A single histidine stands near the start of a helix in the binding site of this target, a bacterial anti-sigma factor antagonist. Its ring can both stack against a neighbour and hydrogen-bond, and it shares the site with arginines, small polar residues and a hydrophobic patch.

Target sequence: MPVTCKEEARRLTALVDGELDHHGAKAVMEELDRRIDQAQPRQLTLDLSGLSFTDSSGIAVLLRAQRRMAQVQGAMTVVNTPPQAGRVFQAAGLERLIRFE

The binder is an antibody Fv, starting as: VH: QVQLVQSGAEVKKPGASVKVSCKASGYDFDDYFMHWVRQAPGQGLEWMGYILPEFDFIKYAQNFQDRVTMTRDTSISTAYMELSRLRSDDTAVYYCAREVGGKGFFYLYYWGQGTTVTVSS VL: DIVMSQSPSSLSASVGDRVTITCKSSQSLTLLPSGYQFLAWYQQKPGKSPKLLIYWASSLQSGVPDRFSGSGSGTDFTLTISSLQPEDFATYYCQQSYSGITFGQGTKLEIK

This is the structural model for those sequences.
Amino acid sequence: MPVTCKEEARRLTALVDGELDHHGAKAVMEELDRRIDQAQPRQLTLDLSGLSFTDSSGIAVLLRAQRRMAQVQGAMTVVNTPPQAGRVFQAAGLERLIRFE
Amino acid sequence: QVQLVQSGAEVKKPGASVKVSCKASGYDFDDYFMHWVRQAPGQGLEWMGYILPEFDFIKYAQNFQDRVTMTRDTSISTAYMELSRLRSDDTAVYYCAREVGGKGFFYLYYWGQGTTVTVSS
Amino acid sequence: DIVMSQSPSSLSASVGDRVTITCKSSQSLTLLPSGYQFLAWYQQKPGKSPKLLIYWASSLQSGVPDRFSGSGSGTDFTLTISSLQPEDFATYYCQQSYSGITFGQGTKLEIK
């Protein structure tokens, strides 16, 4: 399972594990969509501490998750971004659109 | 099989605009960045920018930021690059290119056949 | 922007020769401590689209012969062809993806 979710009240935490490439990104987004629909969370925390590698597919996941959270009138924060993923996200300019902590 | 098929050659006068299309097949068009790269005769490769089709998420190279527009139509899996206020030094072959995917980051594996744009009086 | 400089701009070599082409960047392309290196190499033949050879500085793209190899770190990178074949005569470009995208000016490899 490339993503593990924990729900507490109106807060959803999703731990992404392994590689976030094209196949991993599709799996992560399918699970996130399902969990967001079920929980209608006010807050989504994407925890990237288990992420070993990403590419442009990771950019797409973050953008899709942000859009989904906007649709349910919630907010998203990304935490524990590993250095390799951070470089990829910074090169794309995602920090202008997405809150990183 | 991934394929990128570009529109045909164009001849333009200085001051005009050109719009090059790139029709993608063999993959999910929305999921991958599409890049535009040009090459003037006898010269090297020059990156112009990229678009992520699902989000209309775009970054332009600084040199082109005020003259280039990148768009797409996801219903026909087609990306477009429009360059305005053409000058003779915009004569080049214009390529669309898709990133590797998988383990690559902005490494361009799939290329269109190129579109020759000639700007002359 | 990160400037990429290749040398030499052209060279002549014979089938069977070992060839090296260098690429120097104006900033380090190596992300520490992980060691990921944001550099690629492309081959282009006249009238054809570029072909990706090497990514992450040293990883060989699928379908590329193992006589091609990439090495280097920081600001200095090298493409090596261990034993030239007739189909290797082409122009070679390096590319950085650390901050935006820029290509080197190219190195034309000609048959002697």

Every structure and outcome here comes from computation, with no laboratory measurement behind it. Binder residues carry H: for the heavy chain or L: for the light, target residues have no prefix, and numbering runs sequentially along each chain. Each variant is built on the parent, the best design so far, and compared with it.

## Variant 1

Problem: Is H:p.Phe55Thr/H:p.Glu99Leu a gain-of-affinity change?

Solution: No, predicted affinity falls sharply. In the parent, H:Phe55 lies against Leu63, Arg64 and Arg67, and H:Glu99 hydrogen-bonds to Ser56. Threonine offers less surface and leucine's side chain cannot hydrogen-bond, so either could be costly. The variant has no reliably modelled pose, and the parent stays.

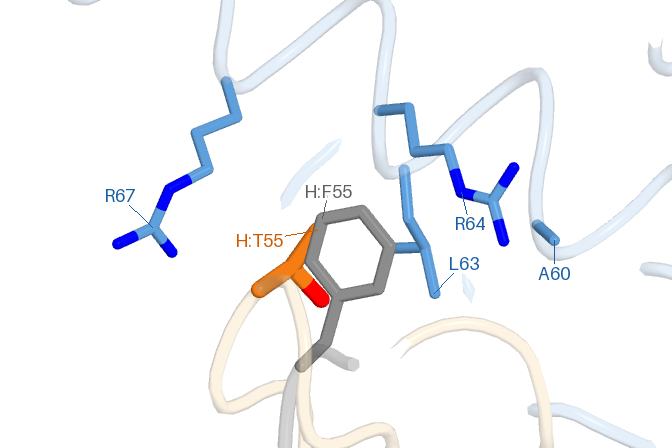
H:p.Phe55Thr near Leu63, Arg64 and Arg67, with the old side chain gray, the new one orange and target residues blue. These views use one predicted model apiece and draw its polar contacts as dashes; some don't hold up in repeat predictions, and the text doesn't count them.

## Variant 2

Problem: Would the binder bind better or worse after H:p.Phe106Tyr/L:p.Tyr98Phe?

Solution: Much worse, the prediction says. H:Phe106 in CDR-H3 has no stable target contact, while L:Tyr98 in CDR-L3 rests on Arg87 and bonds to it through the backbone. Phenylalanine could in principle do the same, and with the new pose uncertain, the contacts do not explain the drop.

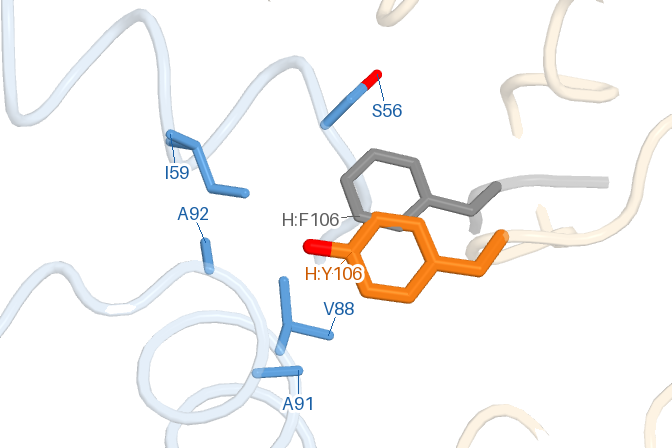
H:p.Phe106Tyr with Ser56, Ile59, Val88 and Ala91.

## Variant 3

Problem: Does H:p.Lys103His/L:p.Tyr98Arg damage the interface?

Solution: Yes, binding is expected to suffer badly. The parent's H:Lys103 forms a salt bridge with Glu19 and leans on Phe53. Histidine is shorter and mostly neutral, and L:Arg98 would bring positive charge toward Arg87. Both are plausible costs, though no dependable pose confirms them.

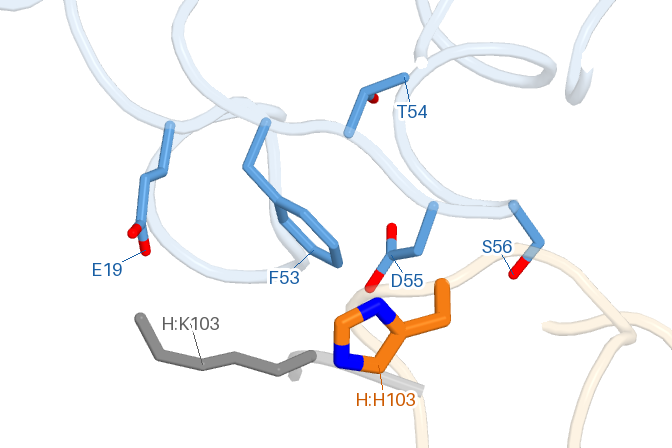
H:p.Lys103His overlaid on the parent's pose, with Glu19 and Phe53.

## Variant 4

Problem: What is the impact of H:p.Phe33Thr/H:p.Lys103Ile on binding strength?

Solution: Computed binding strength decreases greatly. H:Phe33 in CDR-H1 covers Ser56 and Ile59, which a small threonine may struggle to do, and isoleucine cannot replace lysine's salt bridge to Glu19. The variant's own contacts are unresolved.

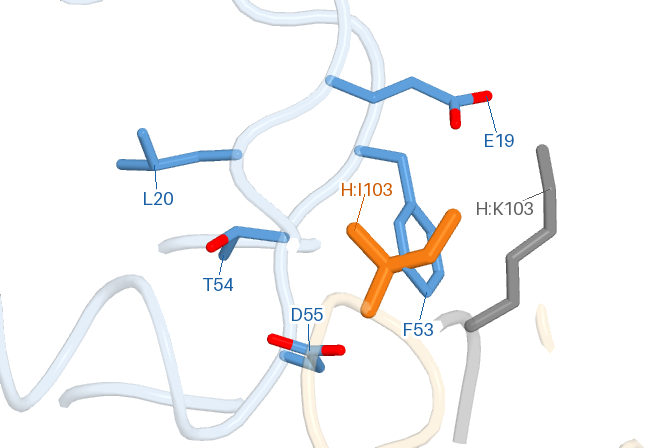
H:p.Lys103Ile overlaid on the parent's pose, with Glu19, Leu20 and Phe53.

## Variant 5

Problem: Which direction does binding move with H:p.Gly104Lys/L:p.Tyr36Arg?

Solution: Steeply downward in the prediction. L:Tyr36 in CDR-L1 sits against Phe53 and Gln84, where an aromatic ring may fit better than a flexible, charged chain. H:Gly104 makes no lasting contact, but replacing glycine could reshape CDR-H3. The variant cannot be placed with confidence.

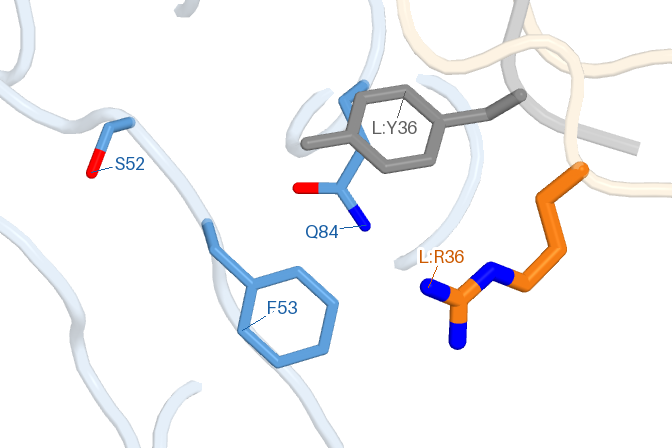
L:p.Tyr36Arg with Ser52, Phe53 and Gln84.

## Variant 6

Problem: Does H:p.Glu54Asp/L:p.Leu31Arg bring a gain in affinity?

Solution: No, it greatly reduces predicted affinity. H:Glu54 in CDR-H2 forms salt bridges with Arg64 and Arg67, and aspartate keeps the charge with less reach. L:Leu31 touches Pro83, Gln84 and Arg87, so an arginine there may be repelled. Without a trustworthy pose, neither explanation can be singled out.

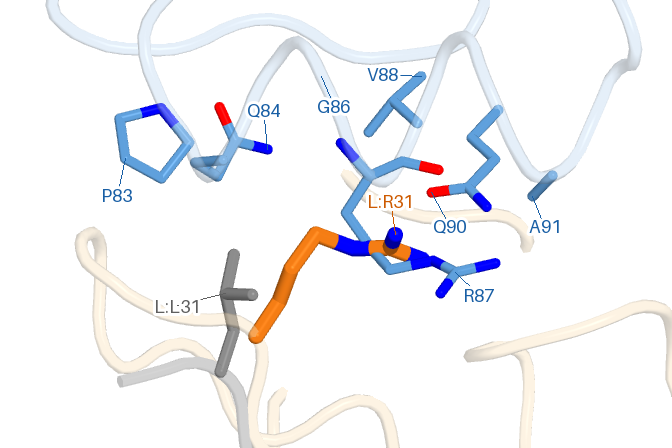
L:p.Leu31Arg overlaid on the parent's pose, with Pro83, Gln84 and Arg87.

## Variant 7

Problem: Is binding better or worse after H:p.Asp31Thr/L:p.Tyr98Glu?

Solution: Worse, as modelled. Threonine removes the charge that pairs H:Asp31 with Arg64, and glutamate removes the ring that L:Tyr98 lays against Arg87. An acid near arginine sounds attractive, but no settled pose shows such a pairing. The starting design is still the parent.

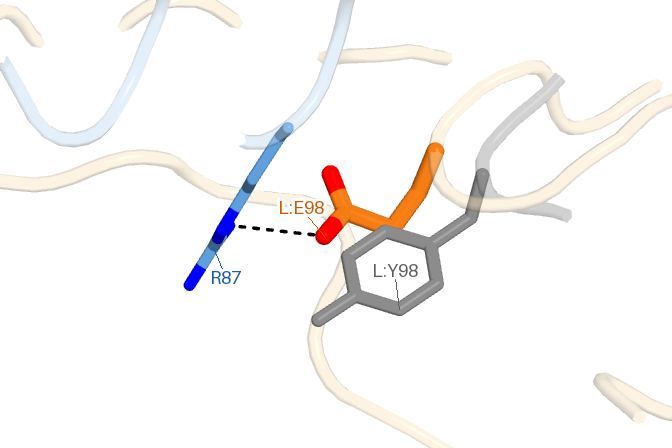
L:p.Tyr98Glu with Arg87.

## Variant 8

Problem: Does H:p.Tyr32Phe/H:p.Val100Glu harm the interface?

Solution: No, predicted binding benefits greatly, and this becomes the parent. H:Tyr32 both touches His22 and hydrogen-bonds to it, whereas phenylalanine keeps only the packing, suggesting the hydroxyl is dispensable. Neither valine nor glutamate at H:100 holds a steady contact, so the contacts leave the gain unexplained.

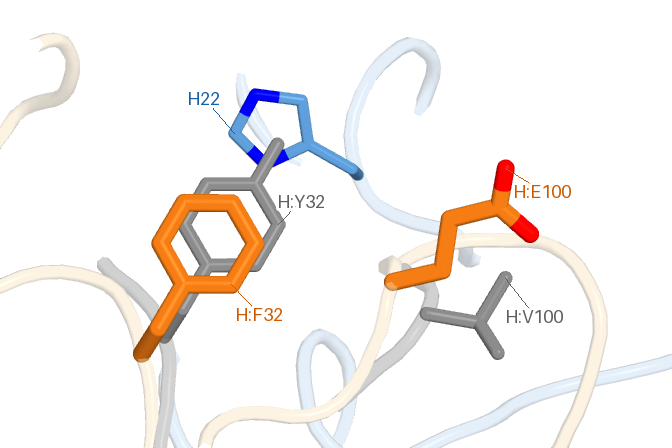
H:p.Tyr32Phe/H:p.Val100Glu with His22.

## Variant 9

Problem: How does H:p.Glu99His/H:p.Phe105Ser affect binding strength?

Solution: Modelled binding strength drops a long way. In the parent's CDR-H3, H:Glu99 bonds to Ser56 and H:Phe105 nestles against Ile59, Val88 and Ala91. Small, polar serine would probably leave that hydrophobic patch uncovered, and histidine may not reproduce the bond. No convincing pose emerges.

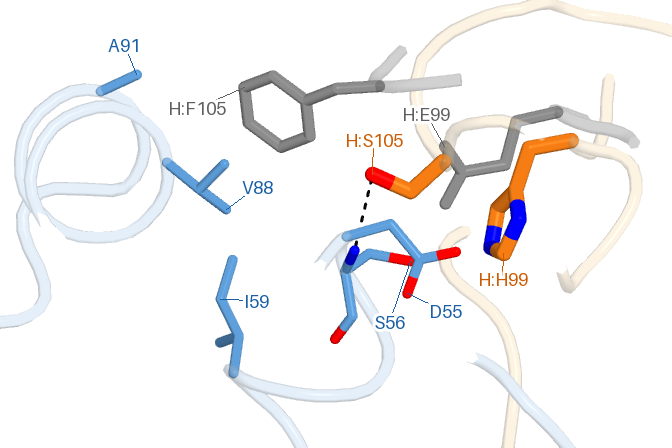
H:p.Glu99His/H:p.Phe105Ser with Ser56, Ile59, Val88 and Ala91.

## Variant 10

Problem: Which way does binding go with H:p.Asp56Gly/H:p.Phe105Met?

Solution: Far downward, by prediction. Methionine is hydrophobic but lacks the flat ring that H:Phe105 presents to the same patch, so shape may matter too. H:Asp56 has no consistent target contact, although glycine could loosen CDR-H2. The new arrangement is too uncertain to decide between them.

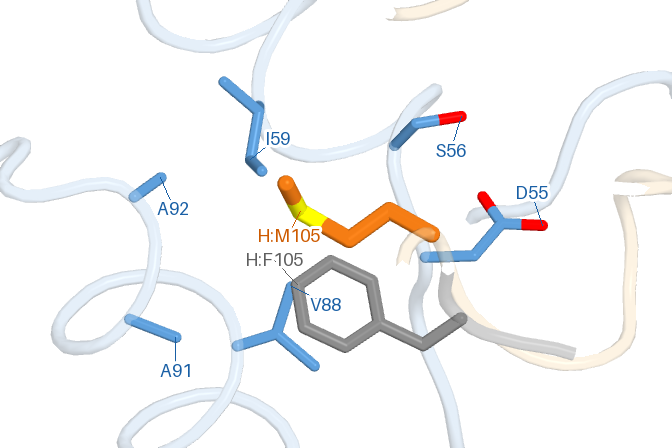
H:p.Phe105Met with Ile59, Val88 and Ala91.

## Variant 11

Problem: Is H:p.Gly101Ser/L:p.Ser34Glu a gain-of-affinity change?

Solution: Yes, predicted affinity improves, and both mutations carry forward. H:Gly101 only grazes Asp55, whereas serine hydrogen-bonds to it, rests against His22 and bonds to that histidine's backbone. A small hydroxyl seems well suited to this polar corner. L:Glu34 reaches Pro83, where serine had no regular contact, so either mutation may contribute.

Elsewhere, H:Asp31 gains packing and a hydrogen bond with His22, and H:Phe106 meets Ser56, while L:Tyr36 slips off Phe53.

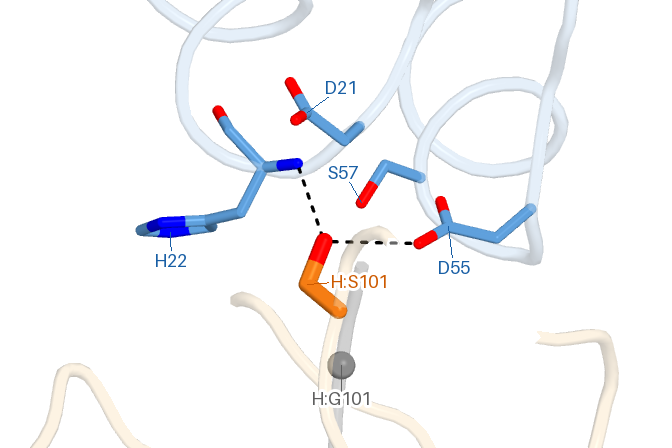
H:p.Gly101Ser with Asp21, His22, Asp55 and Ser57.

## Variant 12

Problem: Would the binder hold better or worse after H:p.Asp31Thr/H:p.Phe106Tyr?

Solution: Far worse, according to the prediction. H:Asp31 hydrogen-bonds to His22 and forms a salt bridge with Arg64, but threonine merely brushes them. H:Tyr106 gives up phenylalanine's contact with Ser56 and scarcely reaches Ala91. Packing also disappears between H:Glu54 and Arg67 and between H:Phe105 and Ile59, suggesting that the lost charge or added hydroxyl unsettles the wider interface.

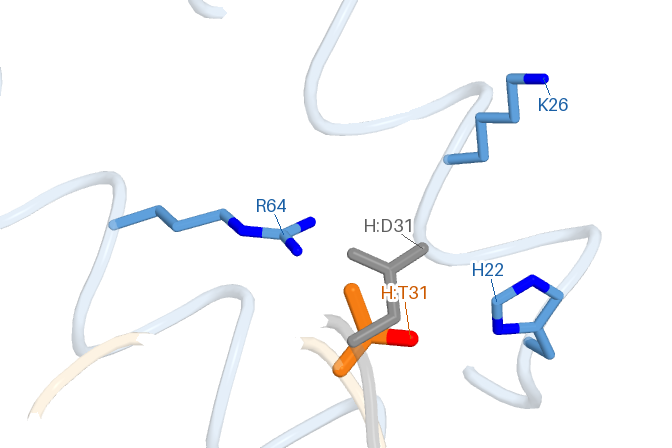
H:p.Asp31Thr with His22, Lys26 and Arg64.

## Variant 13

Problem: Is the interface damaged by H:p.Tyr107Ile/L:p.Leu31Ile?

Solution: No, binding is expected to benefit, making this the new parent. H:107 has no steady target contact before or after. L:Ile31 keeps leucine's contacts with Pro83 and Gln84 but leaves Arg87. Nearby, L:Pro33 now meets Pro83, and L:Glu34 lies against Gln84 and hydrogen-bonds to its backbone. Isoleucine branches closer to the backbone and may seat CDR-L1 better, though the heavy-chain mutation could also contribute.

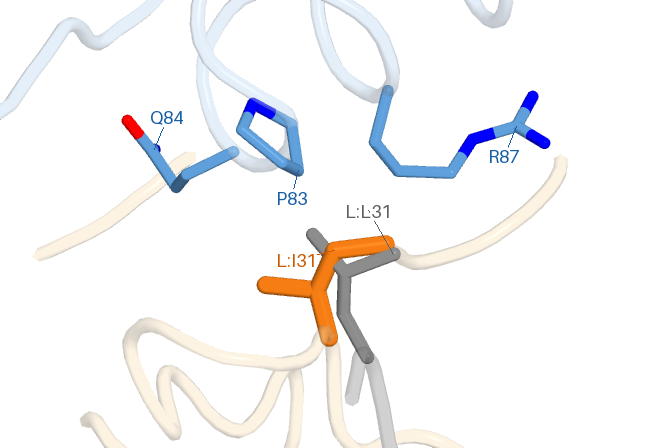
L:p.Leu31Ile with Pro83, Gln84 and Arg87.

## Variant 14

Problem: What does H:p.Asp30Trp/L:p.Leu32Val do to binding strength?

Solution: Predicted strength is essentially unaffected, so the parent stays. H:Asp30 only skims Arg64, and tryptophan finds no stable contact. Leucine and valine at L:32 both just reach Pro83. These positions appear peripheral. Elsewhere, L:Ile31 picks up Arg87, while H:Glu99 comes close to the like-charged Asp55.

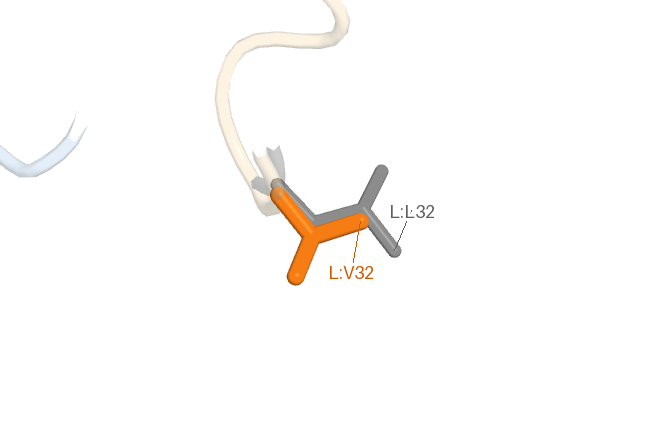
L:p.Leu32Val, with no target residue near enough to draw.

## Variant 15

Problem: In which direction does H:p.Phe32Tyr/L:p.Ile31Leu move binding?

Solution: Downward, as computed. H:Tyr32 regains its hydrogen bond to His22, and L:Leu31 still touches Pro83 and Gln84. However, L:Pro33 loses Pro83, and L:Glu34 loses its packing and hydrogen bond with Gln84. A looser CDR-L1 may be the cost, although the two reversions cannot be separated here.

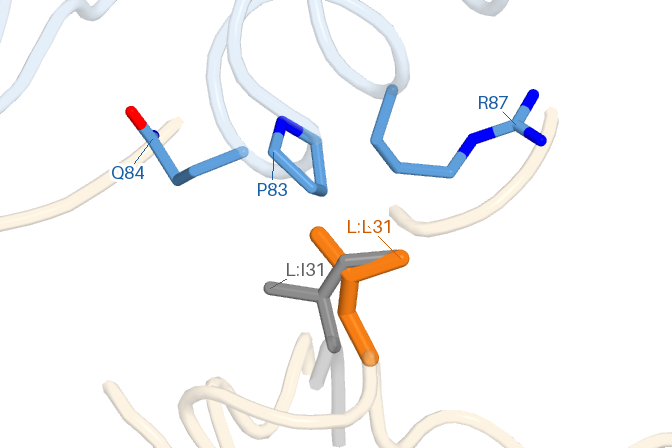
L:p.Ile31Leu with Pro83, Gln84 and Arg87.

## Variant 16

Problem: Does H:p.Asp30Ile/L:p.Ile31Leu raise affinity?

Solution: No, it lowers predicted affinity. H:30 stays at the fringe of Arg64, and L:31 keeps Pro83 and Gln84. The losses are indirect: H:Phe106 no longer packs against Ser56, nor L:Glu34 against Gln84, nor L:Tyr36 against Phe53, a contact that comes and goes between models. This again suggests that isoleucine at L:31 supports its neighbours better than leucine.

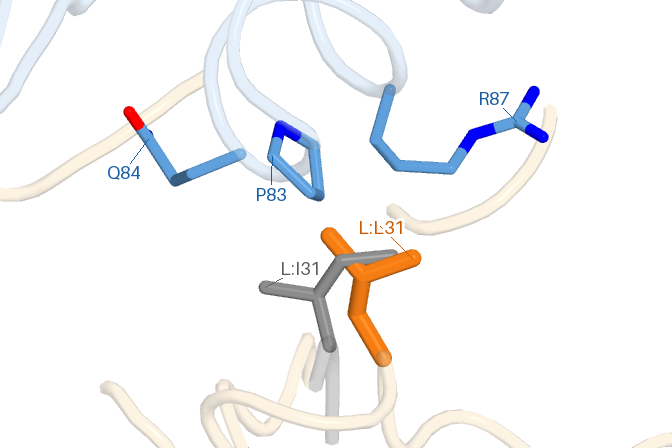
L:p.Ile31Leu beside Pro83, Gln84 and Arg87.

## Variant 17

Problem: Would binding be better or worse after H:p.Ser101Thr/L:p.Trp56Leu?

Solution: Neither, it is predicted to be similar, and the parent stays. H:Thr101 preserves serine's contacts with His22 and Asp55 and adds a hydrogen bond to Ser57. In CDR-L2, leucine loses tryptophan's contact with Phe53, and elsewhere H:Asp31 stops bonding to His22. These changes may cancel, or each may matter little.

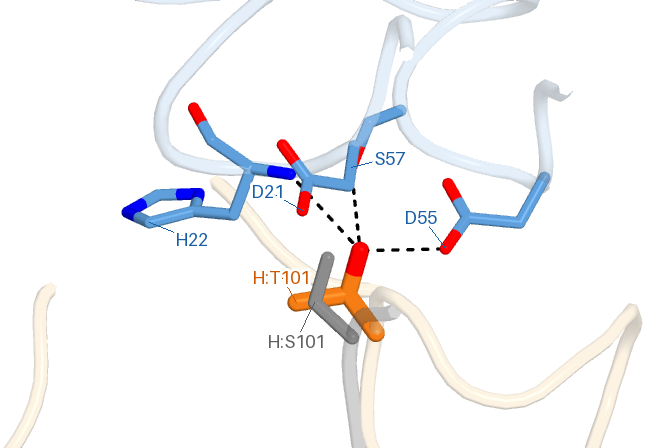
H:p.Ser101Thr with His22, Asp55 and Ser57.

## What the target wants

The best design is variant 13, with a confidently modelled interface and far better predicted binding than the start. It carries H:p.Tyr32Phe/H:p.Val100Glu/H:p.Gly101Ser/H:p.Tyr107Ile and L:p.Leu31Ile/L:p.Ser34Glu.

Final sequence: VH: QVQLVQSGAEVKKPGASVKVSCKASGYDFDDFFMHWVRQAPGQGLEWMGYILPEFDFIKYAQNFQDRVTMTRDTSISTAYMELSRLRSDDTAVYYCAREESGKGFFILYYWGQGTTVTVSS VL: DIVMSQSPSSLSASVGDRVTITCKSSQSLTILPEGYQFLAWYQQKPGKSPKLLIYWASSLQSGVPDRFSGSGSGTDFTLTISSLQPEDFATYYCQQSYSGITFGQGTKLEIK

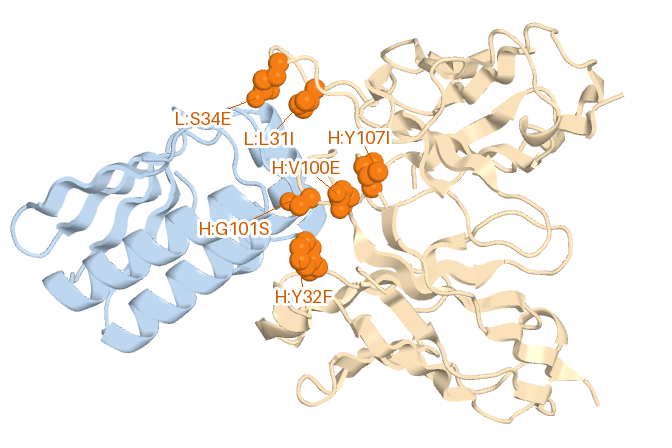
The whole final complex, with the target pale blue, the binder pale orange and side chains that differ from the start as orange spheres.

Because the mutations come in pairs, preferences at single positions are inferences. The predictions favor aromatic rings over the target's helices: H:Phe33 on Ser56 and Ile59, H:Phe55 on Leu63, Arg64 and Arg67, and H:Phe105 on Ile59, Val88 and Ala91. H:Phe57, never varied, extends this cover to Ala92, Leu94 and Leu97. Acids supply the polar partners, with H:Asp31 at Arg64, H:Glu54 at Arg64 and Arg67, and H:Glu99 at Ser56.

Around His22, the favored arrangement is phenylalanine at H:32 and a small hydroxyl side chain at H:101, serine or apparently threonine, that also reaches Asp55. On the light chain, it is L:Ile31 and L:Glu34 against Pro83 and Gln84, L:Tyr36 by Phe53 and Gln84, and L:Tyr98 on Arg87.

The predictions argue against shrinking the central rings, neutralizing or shortening those acids, putting tyrosine at H:106, or bringing positive charge toward Arg87. They leave more freedom at the rim, at H:30 and L:32.